Target, an SCP2 domain-containing protein from Bacillaceae: MTEIGEIFQRIGGKLKADPSLTKGLAAVYQFQFHDDGSVFQLILNGENSRIEKKEAESPQCTLVMTKEDFIRMTEGNLNGTKAFMSGRLKIKGDMGLALKLQDLFASFRKAANG

Starting binder, a nanobody (VHH): EVQLVESGGGVVQPGGSLRLSCAASGFTIGSADMYWYRQAAGIERELIASILPNDRIEYVDSVKGRFTISRDNSENTMYLQMNSLRAEDTGLYYCAAGVEVYDSSGNKYWEPYWGQGTLVTVSS

Computed backbone of the complex, before any changes:
Amino acid sequence: MTEIGEIFQRIGGKLKADPSLTKGLAAVYQFQFHDDGSVFQLILNGENSRIEKKEAESPQCTLVMTKEDFIRMTEGNLNGTKAFMSGRLKIKGDMGLALKLQDLFASFRKAANG
Amino acid sequence: EVQLVESGGGVVQPGGSLRLSCAASGFTIGSADMYWYRQAAGIERELIASILPNDRIEYVDSVKGRFTISRDNSENTMYLQMNSLRAEDTGLYYCAAGVEVYDSSGNKYWEPYWGQGTLVTVSS
């Protein structure tokens, strides 16, 4: 059982329980992991927000990173600017959406069961 | 082709001042994330100042009040004014940028770029 899969499943459950966690943001985030080439999408669309384990929709913001760095990001322990400038994090598409991820993950951490 | 070229480094006495310049080509600095880094001997490069397109400026504590980052969009050039220099400010100073680029399919992504560095030596 992958730690990444559990994290995404937990986020999906929180979004289903409380769609307002998106803070009105509609966006398709894609996470592409160097480790094994796996792809996950975080699709923010109000009550229709969901997790996909594939490229289900055209992403507006893609983050290419390791699974370890993703875990650190979800915990609030990744300096995104430093990771980007060192080449550990590659960002495709909308940088504004990438910058909002830190606040989104903070919201998910604060949400007790939603 | 994106290039960053630093200049203005040199030898200065403690308490002195230097102004570093970073001339950019191949992109517009007003739309990029711009940074100054420094590297002392035996230490990893460290971010010391940044200026973002919305004019958000940040400094690390060790340079606050002594260093000022700025840019001149008409000259496509970023500056670092360094005042009250100390021996511990000695090192290579790098200009760096996060720039939006396009792949062969027309998709945009962000790339980091680095200059070659300019040497600052603070000694009596």

The site on the target combines helical residues, including T81, F84, M85 and M95, with a strand running from K90 to K92 and the loop residue G93. Numbering is sequential along each chain and follows no antibody scheme. Every structure and change in binding described here is computed rather than measured.

Each candidate edits the current lead, the best binder so far, which at first is the starting design.

## Candidate 1: G98I and P112L

Problem: In the binder's CDR3 loop, P112 rests against target F84 and M85, while G98 only grazes them. Would ordering G98I with P112L give me a better binder?

Solution: No, a far worse one is predicted, with no reliable bound arrangement. Crowding is plausible, but this pair alone cannot show which edit is responsible. Neither is kept.

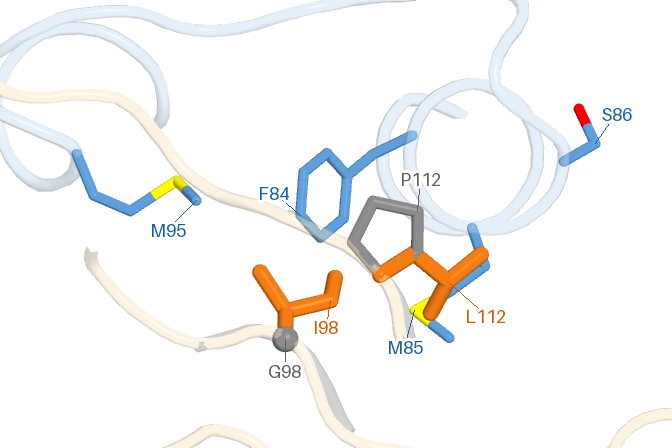
G98I and P112L laid onto the earlier pose, with old side chains gray, new ones orange, and target F84, M85, S86 and M95 blue. The close-ups each come from a single predicted structure, whose polar contacts are dashed; the text counts only contacts that most of the models share.

## Candidate 2: P112S

Problem: P112S puts a small polar residue where proline meets target F84 and M85. What is its impact on binding strength?

Solution: Predicted binding strength drops sharply, and the binder's placement becomes uncertain. Proline probably supplies both a nonpolar surface and a backbone restraint that serine lacks. P112 stays.

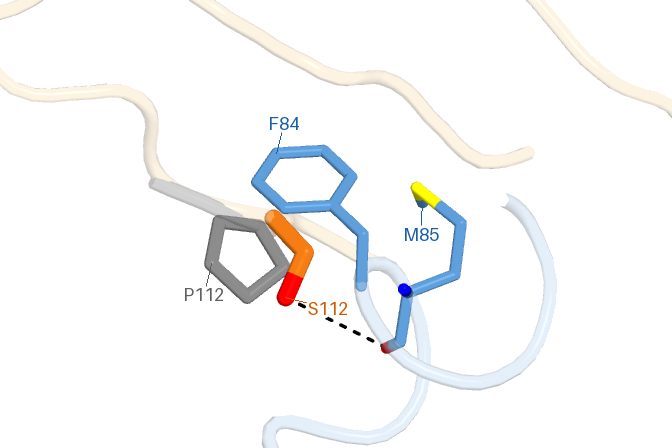
P112S beside target F84 and M85.

## Candidate 3: W110Y

Problem: W110 in CDR3 lies against target F84, I91 and M95. Its backbone pairs with that of target I91, and it hydrogen-bonds to the backbone of target G93. How would you characterise the impact of W110Y on the bound state?

Solution: The modelled bound state is destabilised, leaving no dependable pose. Tyrosine is aromatic too, but probably cannot reproduce the indole ring's shape and hydrogen bond. W110 stays.

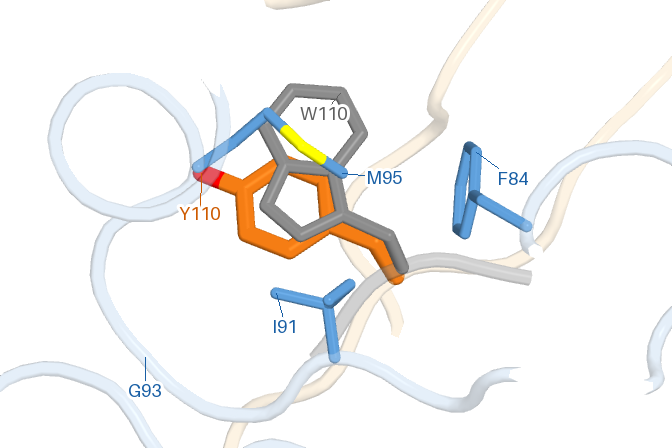
W110Y with target F84, I91, G93 and M95.

## Candidate 4: G98I

Problem: Binder G98 lightly brushes target F84 and M85. Would G98I alone give me a better binder?

Solution: No, it is predicted to be much worse, with no convincing docked position. This edit is therefore harmful even without P112L, perhaps because there is little room for a side chain. G98 stays.

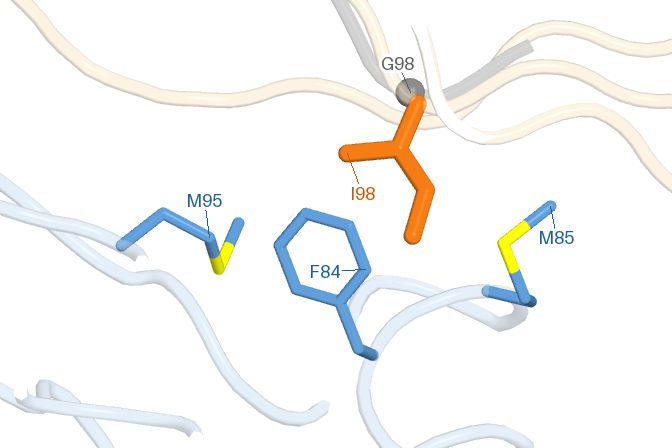
G98I near target F84, M85 and M95.

## Candidate 5: D33F and W110T

Problem: D33 in CDR1 skims target M95, while binder W110 engages target F84, I91, G93 and M95. What do D33F and W110T together do to binding strength?

Solution: Predicted strength is about the same, so the current lead stands. F33 packs against target M95 and L99, and binder L52 also reaches L99. T110 keeps contact with target F84 and M95 and the backbone bond to I91, but loses the I91 packing and G93 bond. Gains around F33 may offset those losses, though neither edit is isolated.

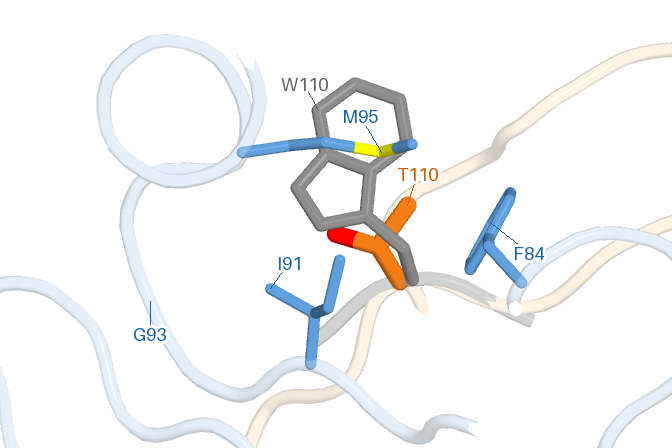
W110T among target F84, I91, G93 and M95.

## Candidate 6: Y35S and P112Y

Problem: Y35 in CDR1 leans on target T81 and M85, and binder P112 on target F84 and M85. How do Y35S and P112Y affect the bound state?

Solution: It is strongly destabilised in the prediction, and no trustworthy pose emerges. Serine may leave a gap while tyrosine overfills the proline's space, but their effects cannot be separated. Both are dropped.

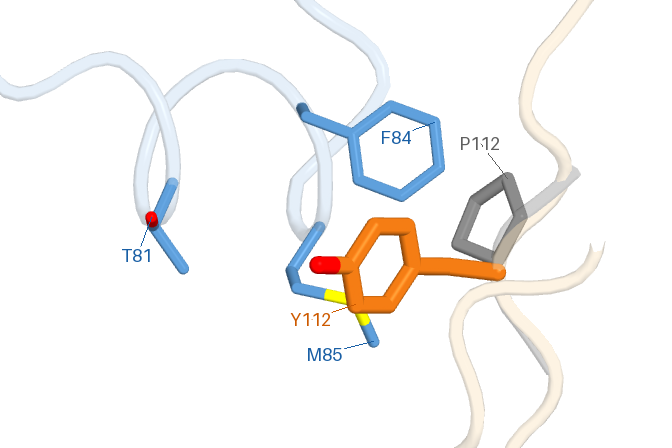
P112Y laid onto the earlier pose, with target T81, F84 and M85.

## Candidate 7: G98V

Problem: G98V places a branched side chain, smaller than isoleucine, where glycine grazes target F84 and M85. Would ordering it give me a better binder?

Solution: No, the computed result is far worse, with an unresolved placement. Even valine seems too large, or the loop may need glycine's backbone freedom. G98 remains.

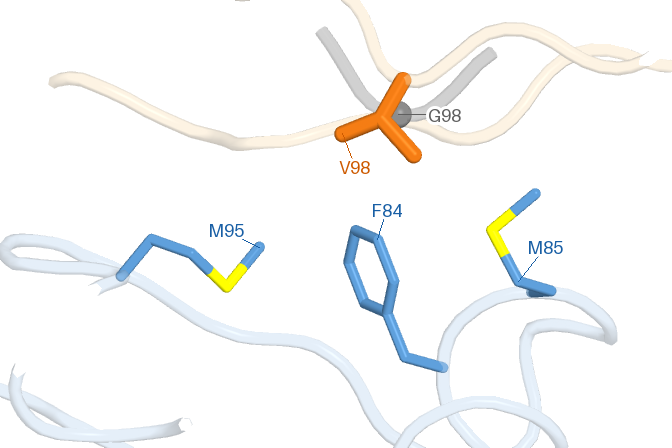
G98V near target F84, M85 and M95.

## Candidate 8: D33V

Problem: Binder D33 makes only glancing contact with target M95. What is the impact of D33V on binding strength?

Solution: Predicted binding strength increases, and D33V joins the current lead. Valine touches target M95 just as lightly, so new packing does not explain the gain. Removing a charge beside a nonpolar methionine may lower the cost of shedding water.

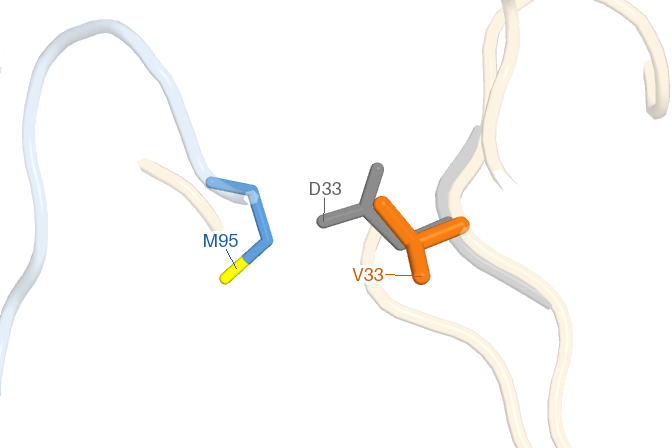
D33V beside target M95, with the old binder laid onto the new pose.

## Candidate 9: W110F and E111M

Problem: Binder W110 packs against target F84, I91 and M95 and bonds to the target backbone, while its neighbour E111 just reaches F84. How would you characterise the bound state after W110F and E111M?

Solution: It is predicted to be greatly destabilised, with no reliable pose. Phenylalanine lacks the indole's hydrogen-bond donor, which may matter, but losing the glutamate could also contribute. Neither edit is kept.

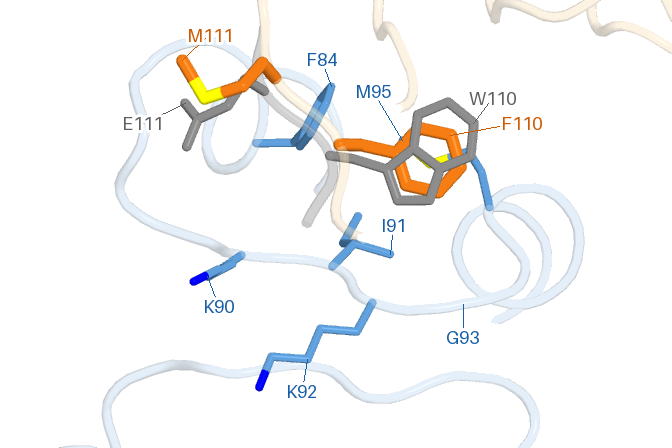
W110F and E111M with target F84, K90, I91, K92, G93 and M95.

## Candidate 10: V101L

Problem: V101 in CDR3 has no lasting contact with the target. Would ordering V101L give me a better binder?

Solution: Yes, a far better one is predicted, and V101L is carried forward. L101 makes no stable target contact either. Elsewhere, binder K108 regains the packing and backbone hydrogen bond with target G93 seen in the starting design, while binder Y109 loses its packing against target K90. Leucine may act indirectly by adjusting the loop's shape.

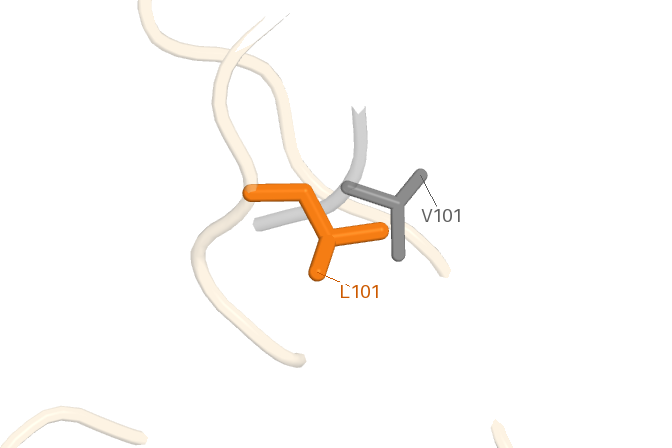
V101L, with no target residue close enough to be drawn.

## Candidate 11: W110Y

Problem: In the current lead, W110 still lies against target F84, I91 and M95 and bonds to I91 and G93. What does W110Y do to binding strength in this setting?

Solution: Computed strength falls steeply, so W110 stays. Y110 preserves the packing and the backbone bond to target I91, and binder Y37 now meets target M85. The bond to target G93 disappears, however, suggesting that aromatic packing alone does not replace tryptophan.

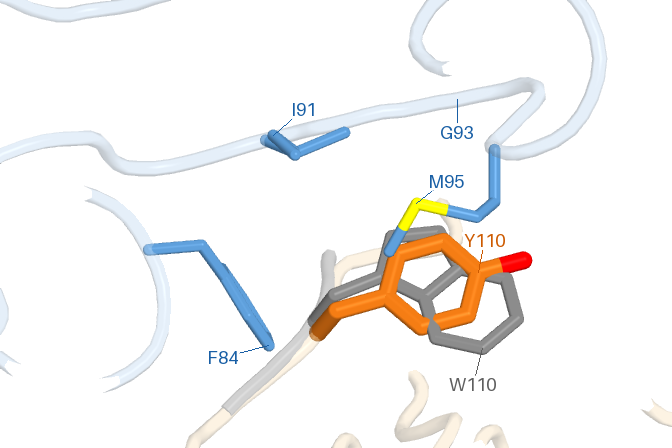
W110Y among target F84, I91, G93 and M95.

## Candidate 12: K108P

Problem: K108 in CDR3 sits against target G93, and their backbones share a hydrogen bond. How does K108P affect the bound state?

Solution: The modelled bound state is destabilised, and K108 is retained. Proline keeps the same contacts, so they do not explain the decline. Its ring may strain the loop.

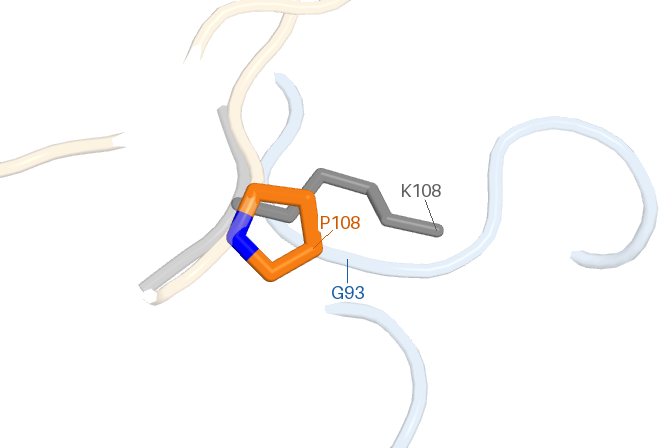
K108P beside target G93.

## Candidate 13: I29V and P53L

Problem: Neither I29 in CDR1 nor P53 in CDR2 touches the target consistently. Would I29V with P53L give me a better binder?

Solution: Yes, a better binder is predicted, and both edits enter the current lead. L53 settles against target M95 and L99, while V29 still lacks a steady contact. The added hydrophobic packing is a plausible cause, but neither edit is tested alone.

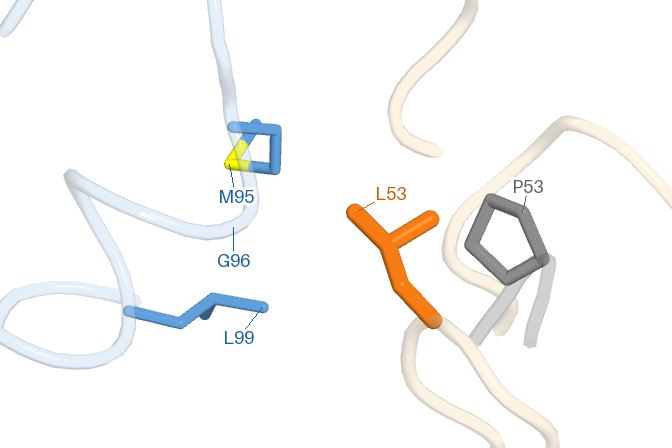
P53L with target M95, G96 and L99.

## Candidate 14: P112M

Problem: P112M replaces the binder proline lying on target F84 and M85 with a flexible nonpolar chain. What happens to binding strength?

Solution: It is predicted to decrease greatly, and the binder has no well-defined position. With serine also faring poorly, proline's compact, rigid ring seems more important than hydrophobicity alone. P112 stays.

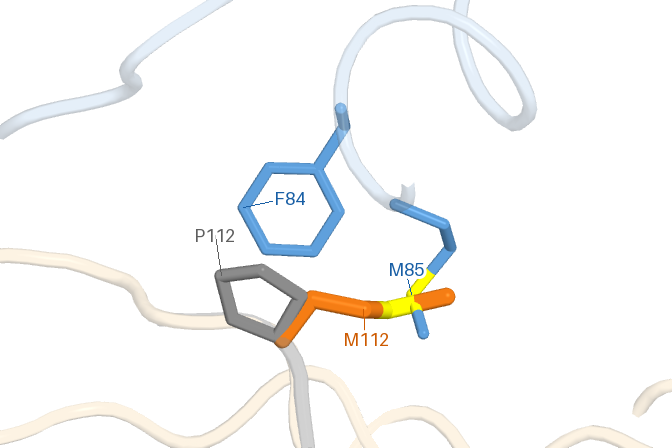
P112M laid onto the earlier pose, beside target F84 and M85.

## Candidate 15: A96M and G98Y

Problem: At the start of CDR3, A96 grazes target M85 and G98 grazes target F84. How would you characterise the impact of A96M and G98Y on the bound state?

Solution: The computed bound state is severely destabilised, and both edits are dropped. The binder shifts: Y98 meets target S86, L89, I91 and M95 and bonds to the L89 backbone, while M96 brushes target S86 and G87. New contacts include a salt bridge from binder E44 to target R72, but binder Y35 leaves target T81 and M85, and binder K108 loses its packing on target G93. The added bulk probably forces a poorer fit.

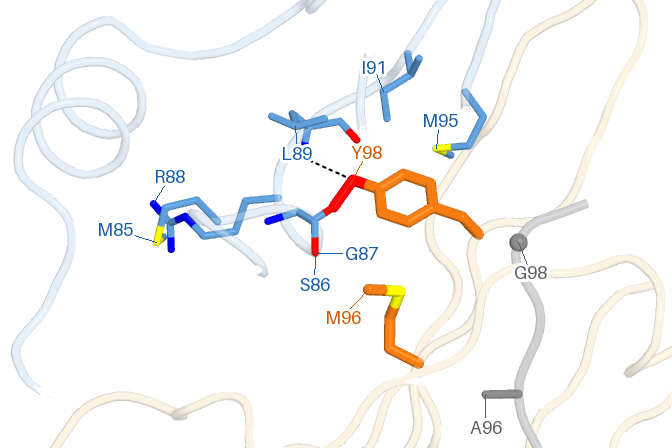
A96M and G98Y with target M85 through L89, I91 and M95.

## Candidate 16: Y35N and A96E

Problem: Binder Y35 covers target T81 and M85, and binder A96 lightly touches that methionine. Would ordering Y35N with A96E give me a better binder?

Solution: No, a much worse one is expected, with no credible pose. Losing an aromatic ring and adding a charge could each disrupt this nonpolar patch. Neither edit is kept.

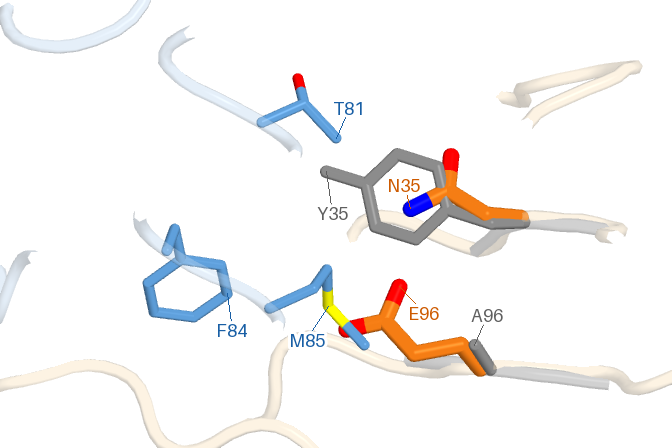
Y35N and A96E laid onto the earlier pose, with target T81, F84 and M85.

## Candidate 17: V33I

Problem: Binder V33 only skims target M95. What is the impact of the slightly larger V33I on binding strength?

Solution: Predicted strength is essentially unaffected, so V33 stays. Isoleucine packs more fully against target M95 without a clear benefit, which fits the idea that removing aspartate matters more here than adding contact.

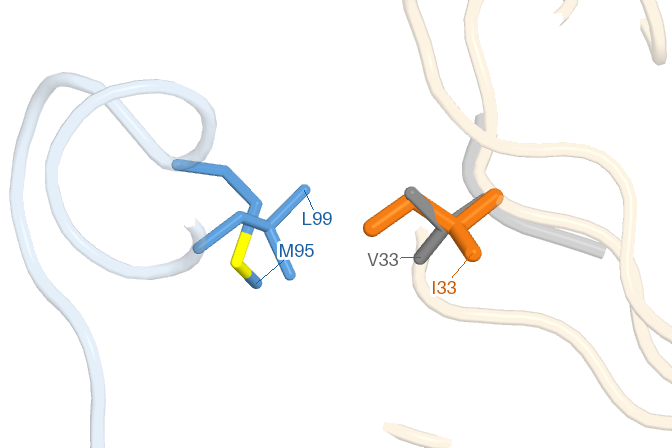
V33I near target M95 and L99.

## Candidate 18: A96Y

Problem: Binder A96 makes marginal contact with target M85. How does A96Y affect the bound state?

Solution: The modelled bound state is heavily destabilised, and A96 stays. Tyrosine packs against target F84 and M85, but binder E111 loses a salt bridge to target K90, and binder W114 loses a hydrogen bond to the target M85 backbone. The ring probably makes room for itself at their expense.

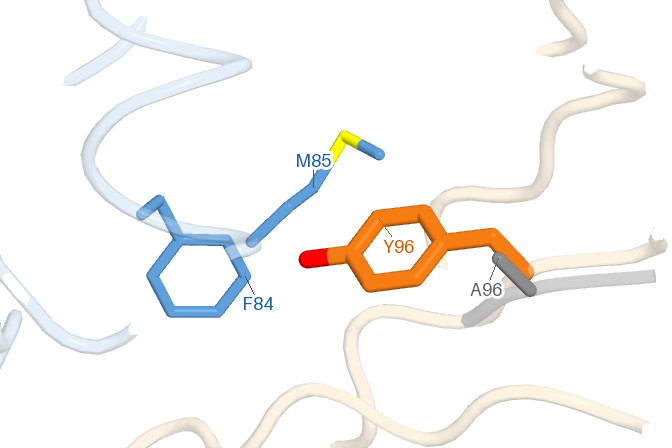
A96Y beside target F84 and M85.

## Candidate 19: L53M and Y113H

Problem: Binder L53 rests on target M95 and L99, while Y113 in CDR3 brushes target M85. Would L53M with Y113H give me a better binder?

Solution: No, a roughly equivalent one is predicted, and the current lead stands. M53 keeps target M95, binder L52 takes over target L99, and H113 still brushes target M85. Binder E111 loses its salt bridge to target K90. These changes may balance out.

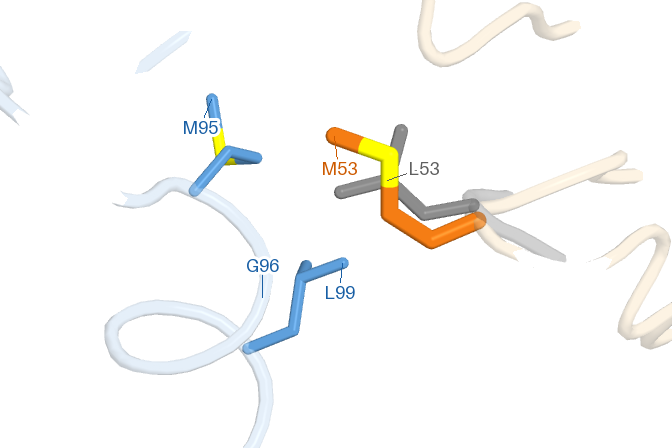
L53M with target M95, G96 and L99.

## What the target wants

The best design overall carries I29V, D33V, P53L and V101L, and is predicted to bind far better than the start, with a confidently modelled interface.

Final sequence: EVQLVESGGGVVQPGGSLRLSCAASGFTVGSAVMYWYRQAAGIERELIASILLNDRIEYVDSVKGRFTISRDNSENTMYLQMNSLRAEDTGLYYCAAGVELYDSSGNKYWEPYWGQGTLVTVSS

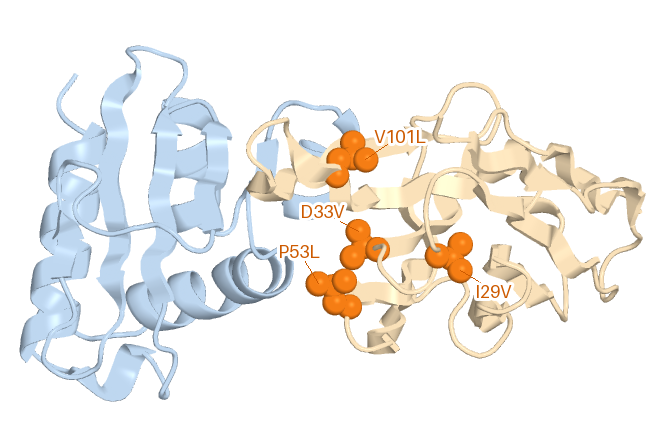
The final complex, with the target pale blue, the binder pale orange, and side chains that differ from the start as orange spheres.

The predictions favor a CDR3 that pairs with the target's backbone while covering its nonpolar patch. Binder W110 does both, packing against target F84, I91 and M95 and bonding to I91 and G93. Around it, binder K108 bonds to target G93, Y109 lies on target K92, and rigid P112 covers target F84 and M85. The binder's aromatic Y35 and framework W114 also meet target M85, while its acidic E44 and E111 pair with target K82 and K90, respectively.

Near target M95 and L99, the predictions favor nonpolar side chains: valine or isoleucine at binder position 33, and probably leucine or methionine at 53. They also favor leucine at binder position 101, despite its lack of steady contact. They disfavor bulk at binder positions 96 and 98, proline at 108, a smaller aromatic at 110, and every replacement tried for P112. Added contacts are not expected to help when they displace the ones that hold this arrangement together.